Scientist: A phenylalanine in one of the target's loops lies among several nanobody side chains at this site. The target is a DUF2922 family protein from Andreesenia angusta.

Its sequence is: MELLRTDLQLEVVLANGEEDKFLIRDVNPEMSDLYVTEMAGIIAETFEIKGQNITRVKDVSIIKTNRVQHELPA

The starting nanobody is: EVQLQASGGGLVQPGGSLRLSCAASGISVSELVVSWYRQAPGKQREVVATIIDASATIYQDSVEGRFTISRDMAKNTVYLQMNSLKPEDTAVYFCNAIRRSNRRPDYWGQGTQVTVSS

Here is the predicted structure of the unmutated complex.
């Protein structure tokens, strides 16, 4: 199994009450839970979506993309 | 002291490309969260791309697939590669940075004009 990429998906609530989700792409695959929490906090304080501030991080998901080679029968 | 110097703007035809540079001094870019913002006339400034840590990136939907934020440790510089440019990308572009360990105060570079026009 070859790990190709790790992304974080944040599900957020915006200032207008709408929900949205987006990816933080290509994060360190060996990051700690504390690091994930800190990244989510930084983005919630700094990033805006469609002119709206983020008021709450509802969920954080880790998405790992792997390649698994299948060996053909001899 | 942390300083940011943004450059690379210009006039380009639709479908063209530009690369913006944000050179940092006084701190390694590895310790910063660097964002590119843009502001079109009469509109609010909006964040378009952010690089957190070595390679972690986030993009606004309107630029995803067309813009790439990256960094060069040797030059202590963050780049915004803008491809497939559209007239709606016309704006003054600003780089912004915060220290990852202490998220305030933030630092702003001066703006660089990007104009996409036929």
């Amino acid at each position: 199994m070859e790990l190709l990429r790790t992304d974080l998906q944040l599900e957020v609530v915006l200032a207008n009450g709408e929900e949205d989700k987006f990816l933080i792409r290509d994060v360190n695959p060996e990051m700690s839970d504390l690091y994930v929490t800190e990244m989510a906090g930084i983005i919630a304080e700094t990033f805006e979506i469609k002119g709206q501030n983020i008021t709450r991080v509802k969920d954080v998901s880790i998405i790992k993309t792997n390649r698994v080679q299948h060996e053909l029968p001899a | 002291e942390v300083q940011l110097q943004a450059s690379g703007g210009g006039l380009v035809q639709p479908g063209g490309s530009l690369r913006l540079s944000c050179a940092a001094s006084g701190i390694s870019v590895s310790e910063l969260v660097v964002s590119w913002y843009r502001q079109a006339p009469g509109k609010q400034r909006e964040v378009v791309a952010t690089i957190i840590d070595a390679s972690a990136t986030i993009y606004q939907d309107s630029v995803e697939g067309r813009f790439t934020i990256s960094r060069d440790m040797a030059k202590n510089t963050v780049y915004l590669q803008m491809n497939s440019l559209k007239p709606e990308d016309t704006a003054v572009y600003f780089c912004n940075a915060i220290r990852r360990s202490n998220r305030r105060p933030d630092y702003w570079g001066q703006g660089t004009q990007v104009t996409v026009s036929s």

Colleague: That is the target's Phe47, with numbering sequential along each chain rather than by an antibody scheme. The site also takes in a helix, a strand and another loop. All structures and effects on binding here are computed, not measured. Replaced residues are always the binder's, and the partners they touch are the target's.

Scientist: The first candidate changes Ala56 to Tyr, Ile58 to Tyr and Arg100 to Phe. In CDR2, Ala56 grazes the target's Ile24 to Val27 and Met39, while Ile58 packs against Phe22, Ile24, Ile43 and Phe47. Arg100, in CDR3, rests on Tyr35.

Colleague: Together they are predicted to weaken binding, and no reliable pose emerges. Three new aromatic rings may crowd the interface, but none can be singled out.

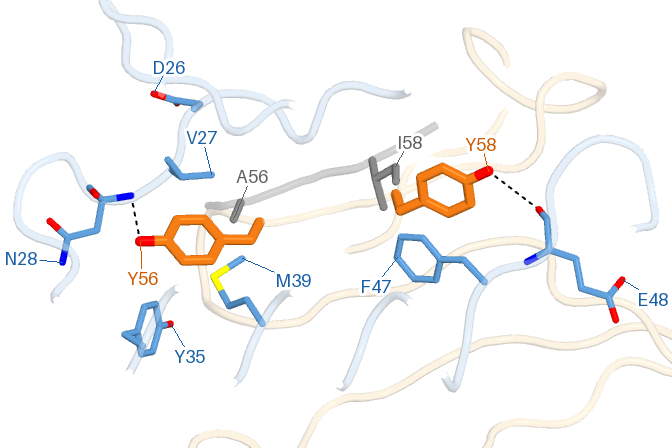
Ala56 to Tyr and Ile58 to Tyr near the target's Val27, Met39 and Phe47, with old side chains gray, new ones orange and target residues blue. Throughout, dashed lines are the polar contacts of just the one model drawn; only those that persist from model to model count as bonds in the text.

Scientist: What about Val33 to Phe, Asp53 to His and Thr57 to Ile? Val33, in CDR1, touches Ile42. Asp53 hydrogen-bonds to Tyr35, and Thr57 pairs backbones with Arg25.

Colleague: Predicted binding weakens, again without a trustworthy pose, so the cause is unclear. The starting design remains the incumbent.

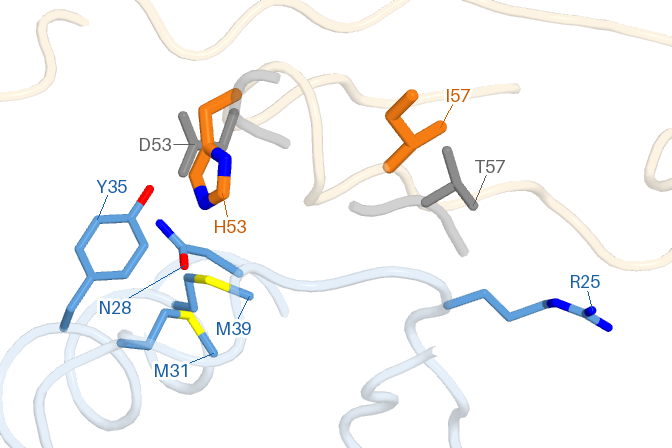
Asp53 to His and Thr57 to Ile, with the target's Arg25, Asn28 and Tyr35.

Scientist: And Tyr59 to Pro? This CDR2 tyrosine only brushes Arg25 and Phe47.

Colleague: Binding is predicted to stay about level, so the incumbent stands. Proline packs against Leu23 and Arg25, but the binder's Ile52 loses Ile43 and its Gln60 loses a hydrogen bond to the Glu48 backbone. These shifts may cancel.

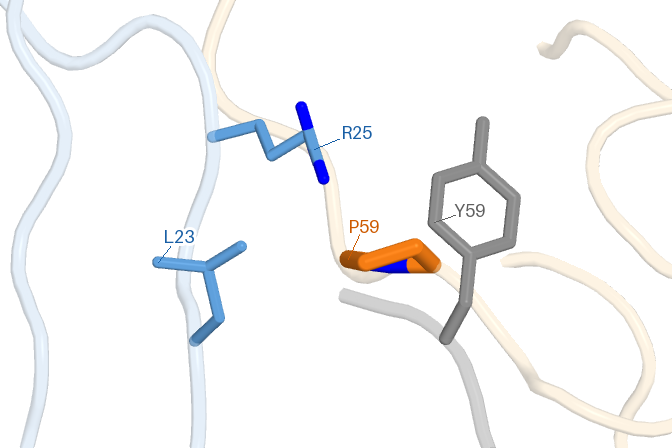
Tyr59 to Pro beside the target's Leu23 and Arg25.

Scientist: Take Ala56 to Ile, Ile58 to Leu and Asp106 to Arg. Ala56 makes glancing contacts, Ile58 sits in the hydrophobic patch by Phe47, and Asp106, in CDR3, has no steady partner.

Colleague: This set is predicted to strengthen binding and becomes the incumbent. Ile56 packs against Ile24, Val27 and Met39, Leu58 keeps the same partners, and Arg106 hydrogen-bonds to the Glu45 backbone. More buried hydrophobic surface and a positive charge near an acidic helix could both help.

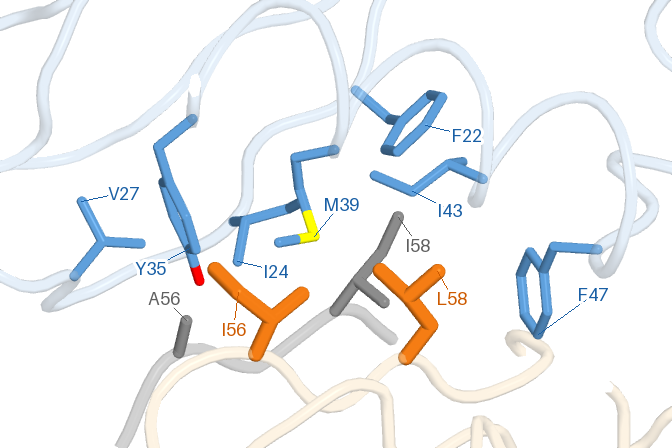
Ile58 to Leu and Ala56 to Ile among the target's Phe22, Ile24, Val27, Met39 and Phe47.

Scientist: Suppose we change Ser35 to Asn, Arg100 to Ser and Arg103 to Phe. Ser35 skims Thr46, and Arg100 now leans on Met39. Arg103, in CDR3, lies along Gly41, Ile42 and Glu45, forming a salt bridge with the last.

Colleague: The prediction is much weaker binding, with no dependable pose. Phenylalanine cannot form that salt bridge, though the other replacements may share the blame.

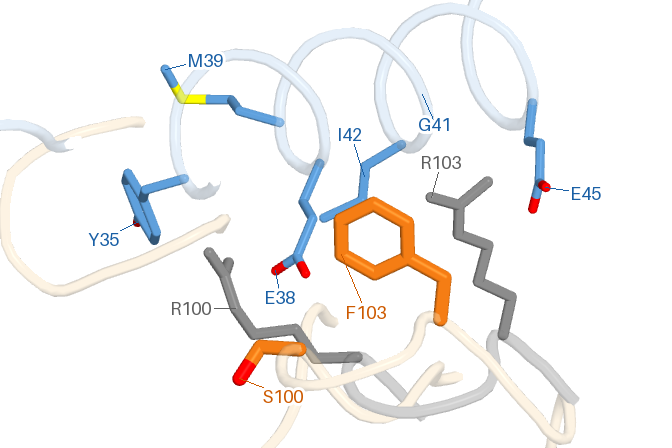
Arg103 to Phe and Arg100 to Ser by the target's Met39, Ile42 and Glu45.

Scientist: How do Leu58 to Ile, Arg100 to Leu and Arg103 to Trp fare? Leu58 occupies the Phe47 patch, and the arginines lie on the helix at Met39 and Glu45.

Colleague: They are predicted to weaken binding. Ile58 keeps the patch, but Leu100 hardly reaches Met39, and Trp103 covers the helix without a salt bridge. The binder's Gln60 also loses Phe47 and Glu48. The missing charges may matter, but aren't tested separately.

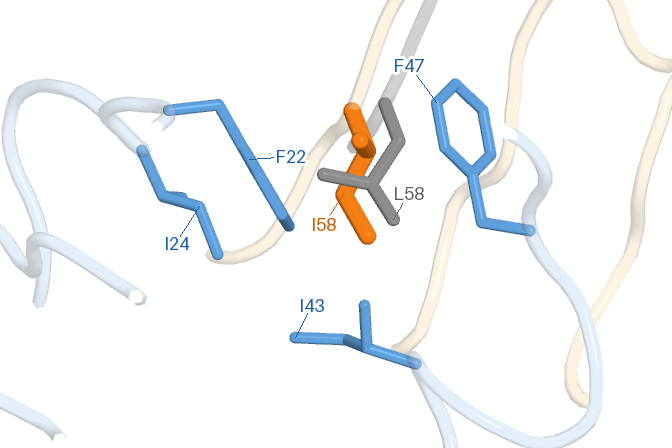
Leu58 to Ile against the target's Phe22, Ile24, Ile43 and Phe47.

Scientist: What of Ile98 to Leu, a CDR3 residue resting on Thr46?

Colleague: Predicted binding is essentially unchanged, and Ile98 stays. Leucine touches Thr46 too, and the binder's Arg103 adds a hydrogen bond to the Gly41 backbone. Either isomer seems to serve.

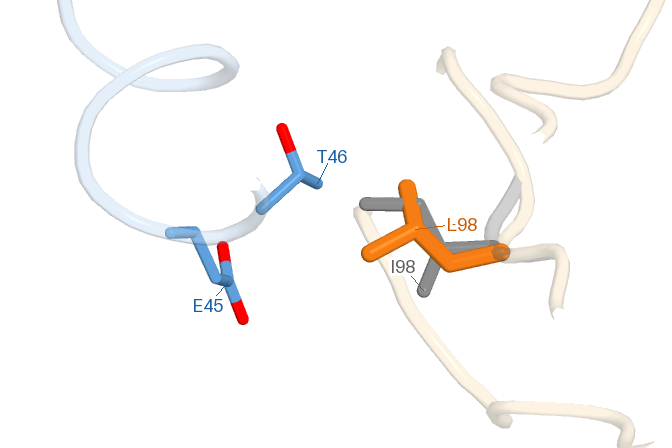
Ile98 to Leu near the target's Glu45 and Thr46.

Scientist: Consider Asp53 to Glu with Ile56 to Ala. Asp53 hydrogen-bonds to Tyr35, and Ile56 contacts Ile24, Val27 and Met39.

Colleague: The pair is expected to weaken binding. Glu53 still bonds to Tyr35. Ala56 keeps Val27 and pairs backbones with Asp26, but gives up Ile24 and Met39, while the binder's Gln60 loses its contacts. New backbone bonds along CDR2 apparently don't compensate for the lost packing, though Glu53 could contribute.

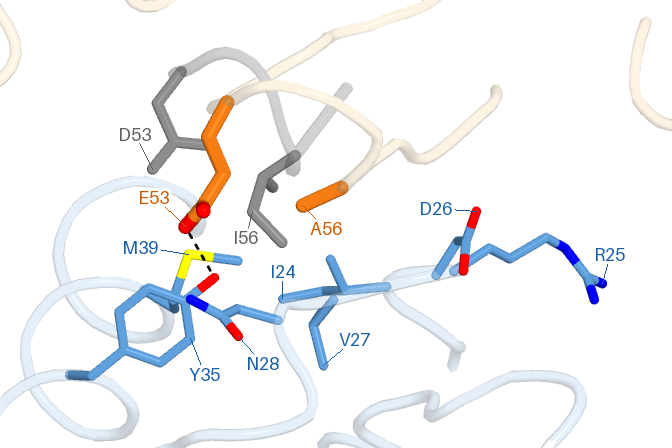
Ile56 to Ala and Asp53 to Glu, with the target's Ile24, Asp26, Val27, Tyr35 and Met39.

Scientist: And Ser35 to Gly, where the CDR1 serine just grazes Thr46?

Colleague: No real change in binding is predicted, so serine stays. Glycine has no steady contact, while the binder's Tyr37 and Arg103 gain hydrogen bonds to the target's backbone. The hydroxyl seems dispensable.

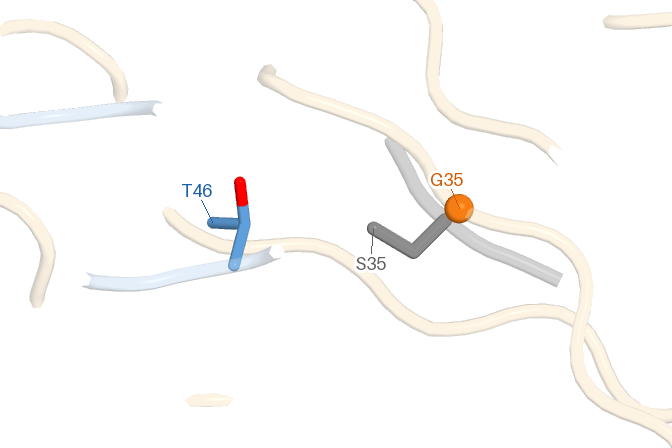
Ser35 to Gly near the target's Thr46.

Scientist: Now Asp53 to Tyr, Ser55 to Pro and Leu58 to Phe. Asp53 bonds to Tyr35, Ser55 bonds to the Asn28 backbone, and Leu58 sits in the Phe47 patch.

Colleague: These are predicted to weaken binding sharply, and the pose is uncertain. Proline lacks serine's hydroxyl and could distort CDR2, and either new ring might crowd its neighbours.

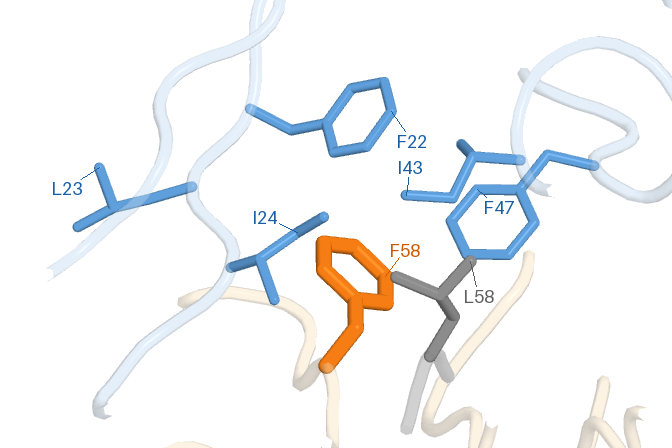
Leu58 to Phe beside the target's Phe22, Ile24, Ile43 and Phe47.

Scientist: What happens with Ile52 to Leu and Tyr59 to His? Ile52, in CDR2, packs on the helix at Met39, Ile42 and Ile43, and Tyr59 brushes Phe47.

Colleague: Predicted binding strengthens, making this the incumbent. Both new residues keep the old partners, and the binder's Ser55 picks up Val27. Leucine's branching may fit the helix better, but the contacts don't really explain the gain.

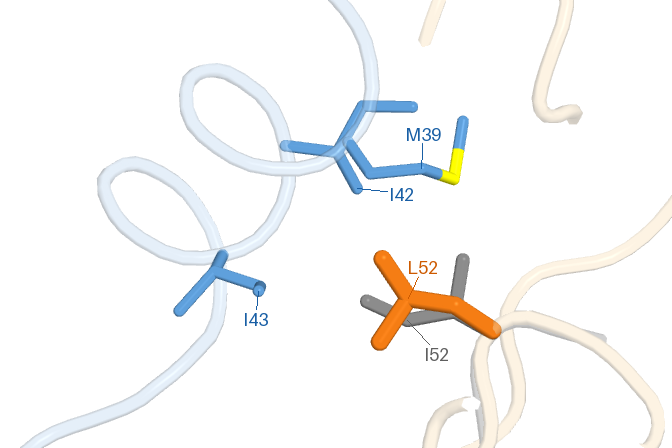
Ile52 to Leu against the target's Met39, Ile42 and Ile43.

Scientist: Then Ser55 to Trp? The serine touches Val27 and Asn28 and hydrogen-bonds to the Asn28 backbone.

Colleague: That is predicted to strengthen binding, and it carries forward. Tryptophan gives up the hydrogen bond but spreads over Val27, Asn28 and Pro29, while the binder's Ile56 trades Met31 for Tyr35. This loop seems to have room for a broad ring.

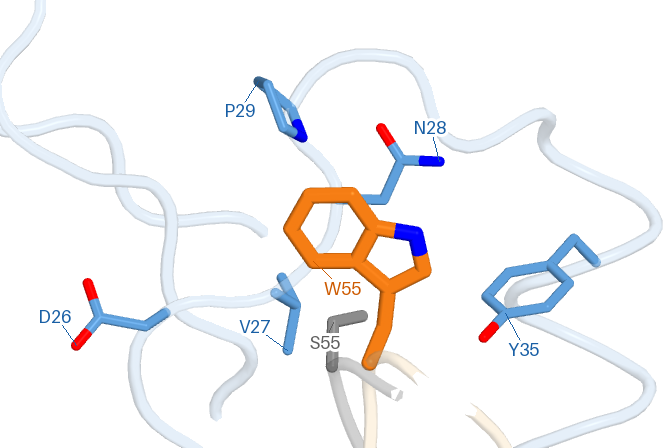
Ser55 to Trp by the target's Val27, Asn28 and Pro29.

Scientist: And Leu58 to Trp? In this incumbent the leucine touches Ile24, Ile43 and Phe47.

Colleague: Binding is predicted to weaken greatly. Tryptophan retains only Phe47, and the binder's framework residues Val47 and Gln60 lose their packing on it. The indole is probably too large to settle between strand and helix.

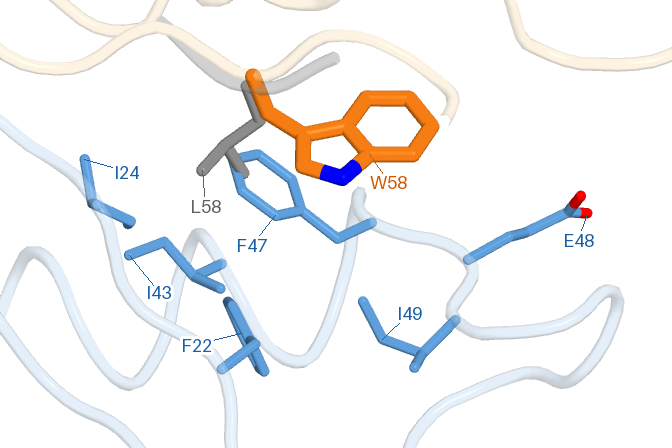
Leu58 to Trp, with the target's Phe22, Ile24, Ile43 and Phe47.

Scientist: Try Leu52 to Ile, Trp55 to Thr and Ile56 to Val. Leu52 lies on the helix, Trp55 covers Val27 to Pro29, and Ile56 touches Ile24, Tyr35 and Met39.

Colleague: Weaker binding is the prediction. Ile52 keeps its partners, but Thr55 leaves the loop and merely skims Tyr35, which Val56 no longer reaches. The smaller side chains plausibly bury less surface, though the effects can't be separated.

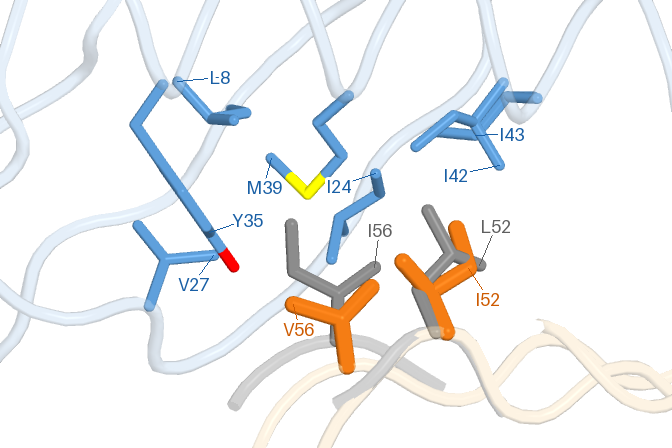
Ile56 to Val and Leu52 to Ile near the target's Ile24, Tyr35, Met39 and Ile43.

Scientist: How about Leu52 to Phe with Arg103 to Val? Leu52 contacts Met39, Ile42 and Ile43, and Arg103 runs along the helix to its salt bridge with Glu45.

Colleague: They are predicted to weaken binding substantially. Phe52 touches the same residues, but Val103 has no steady contact, and the binder's Ile98 loses Thr46. Losing arginine's reach and charge is a likely cause, although the ring may also strain the fit.

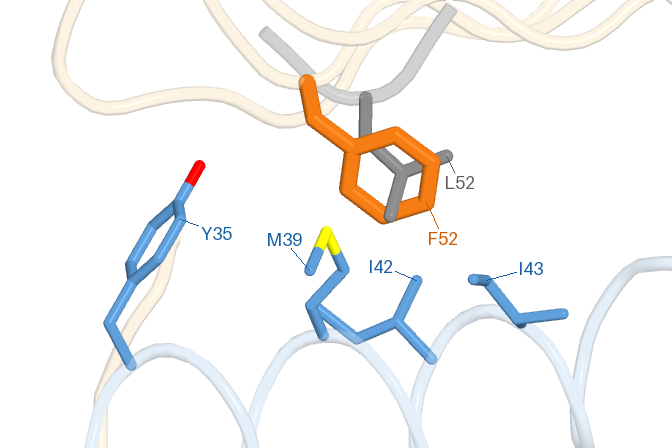
Leu52 to Phe beside the target's Tyr35, Met39, Ile42 and Ile43.

Scientist: Another candidate has Trp55 to Ser, Thr57 to Leu and Ile98 to Leu. Trp55 covers the Val27 loop, Thr57 now only grazes Ile24, and Ile98 rests on Thr46.

Colleague: This combination is predicted to strengthen binding and takes over as incumbent. Ser55 regains its bond to the Asn28 backbone, while Leu57 and Leu98 touch the target only lightly. The binder's Tyr37 bonds to the Thr46 backbone, and its Thr50 packs on Phe47. Since serine earlier trails tryptophan and Leu98 alone is neutral, Leu57 may be helping, but that isn't isolated.

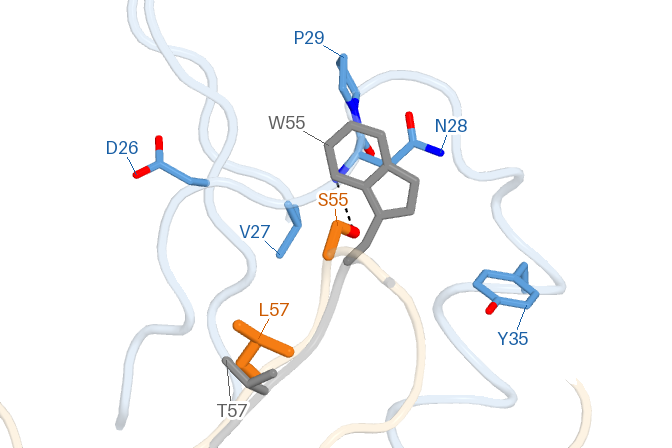
Trp55 to Ser and Thr57 to Leu, with the target's Asp26, Val27, Asn28 and Pro29.

Scientist: What does Leu57 to Gly do? The leucine makes just a glancing contact with Ile24.

Colleague: It is predicted to weaken binding markedly. Glycine grazes Ile24 as well, so contacts don't explain it. Its flexibility may loosen the backbone that positions the binder's Ile56 and Leu58.

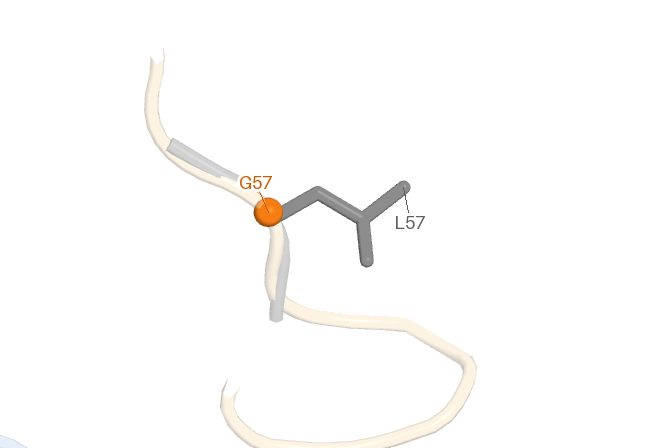
Leu57 to Gly, with no target residue close enough to be drawn.

Scientist: And Leu58 to Tyr, with the leucine touching Phe22, Ile24, Ile43 and Phe47?

Colleague: Predicted binding becomes far weaker. Tyrosine loses Ile43, the binder's Ser55 loses Val27 and its bond to Asn28, and new framework contacts appear at Glu48 and Lys50. The long ring seems to shift the whole nanobody.

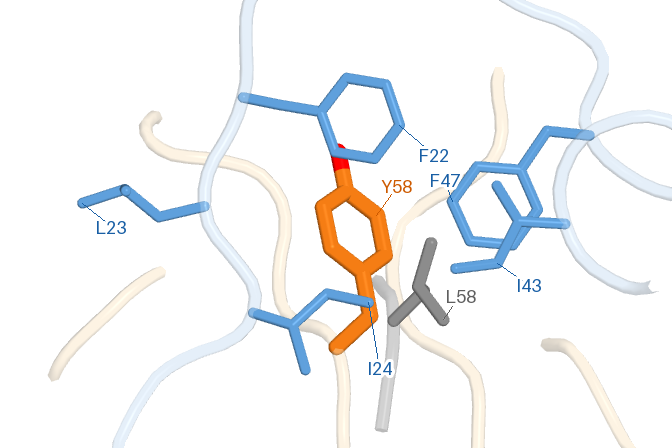
Leu58 to Tyr among the target's Phe22, Ile24, Ile43 and Phe47.

Scientist: What about Ser35 to Asp, Leu58 to Phe and Arg103 to Thr? Ser35 skims Thr46, Leu58 fills its patch, and Arg103 pairs with Glu45.

Colleague: The model expects these to weaken binding severely and finds no convincing pose. Aromatic bulk in the patch, the lost salt bridge and a new negative charge near the acidic helix are all possible causes.

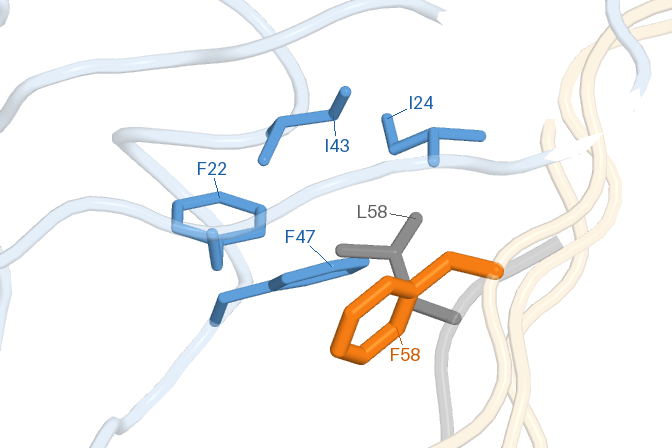
Leu58 to Phe against the target's Phe22, Ile24, Ile43 and Phe47.

Scientist: Which design is best overall?

Colleague: The incumbent, with Leu52, Ile56, Leu57, Leu58, His59, Leu98 and Arg106. It is predicted to bind far more strongly than the start, with a confidently modelled interface.

Its sequence is: EVQLQASGGGLVQPGGSLRLSCAASGISVSELVVSWYRQAPGKQREVVATILDASILLHQDSVEGRFTISRDMAKNTVYLQMNSLKPEDTAVYFCNALRRSNRRPRYWGQGTQVTVSS

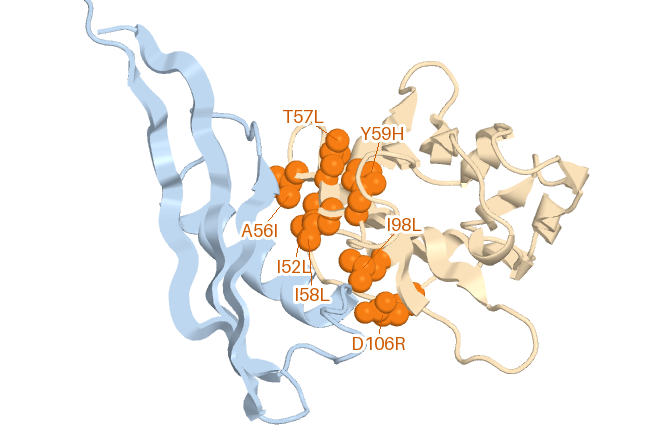
The whole final complex, target pale blue and binder pale orange, with side chains that differ from the start as orange spheres.

Scientist: So what does this target want from a binder?

Colleague: The predictions favor a branched aliphatic core in CDR2: Leu52 on the target's Met39, Ile42 and Ile43, Ile56 on Ile24, Met31 and Met39, and Leu58 among Phe22, Ile24, Ile43 and Phe47. Framework residues Val47 and Gln60 flank that phenylalanine.

Around the core, the favored designs keep Asp53 bonded to the target's Tyr35 and arginines along its helix: Arg100 on Tyr35 and Met39, Arg103 pairing with Glu45, and Arg106 reaching the Glu45 backbone. Every candidate lacking Arg103 is predicted to bind more weakly, though each carries other replacements. Binder position 55 accepts a hydrogen-bonding serine or a broad tryptophan, and positions 35, 59 and 98 allow some variation. Above all, the predictions argue against aromatic rings at binder position 58 and glycine at 57.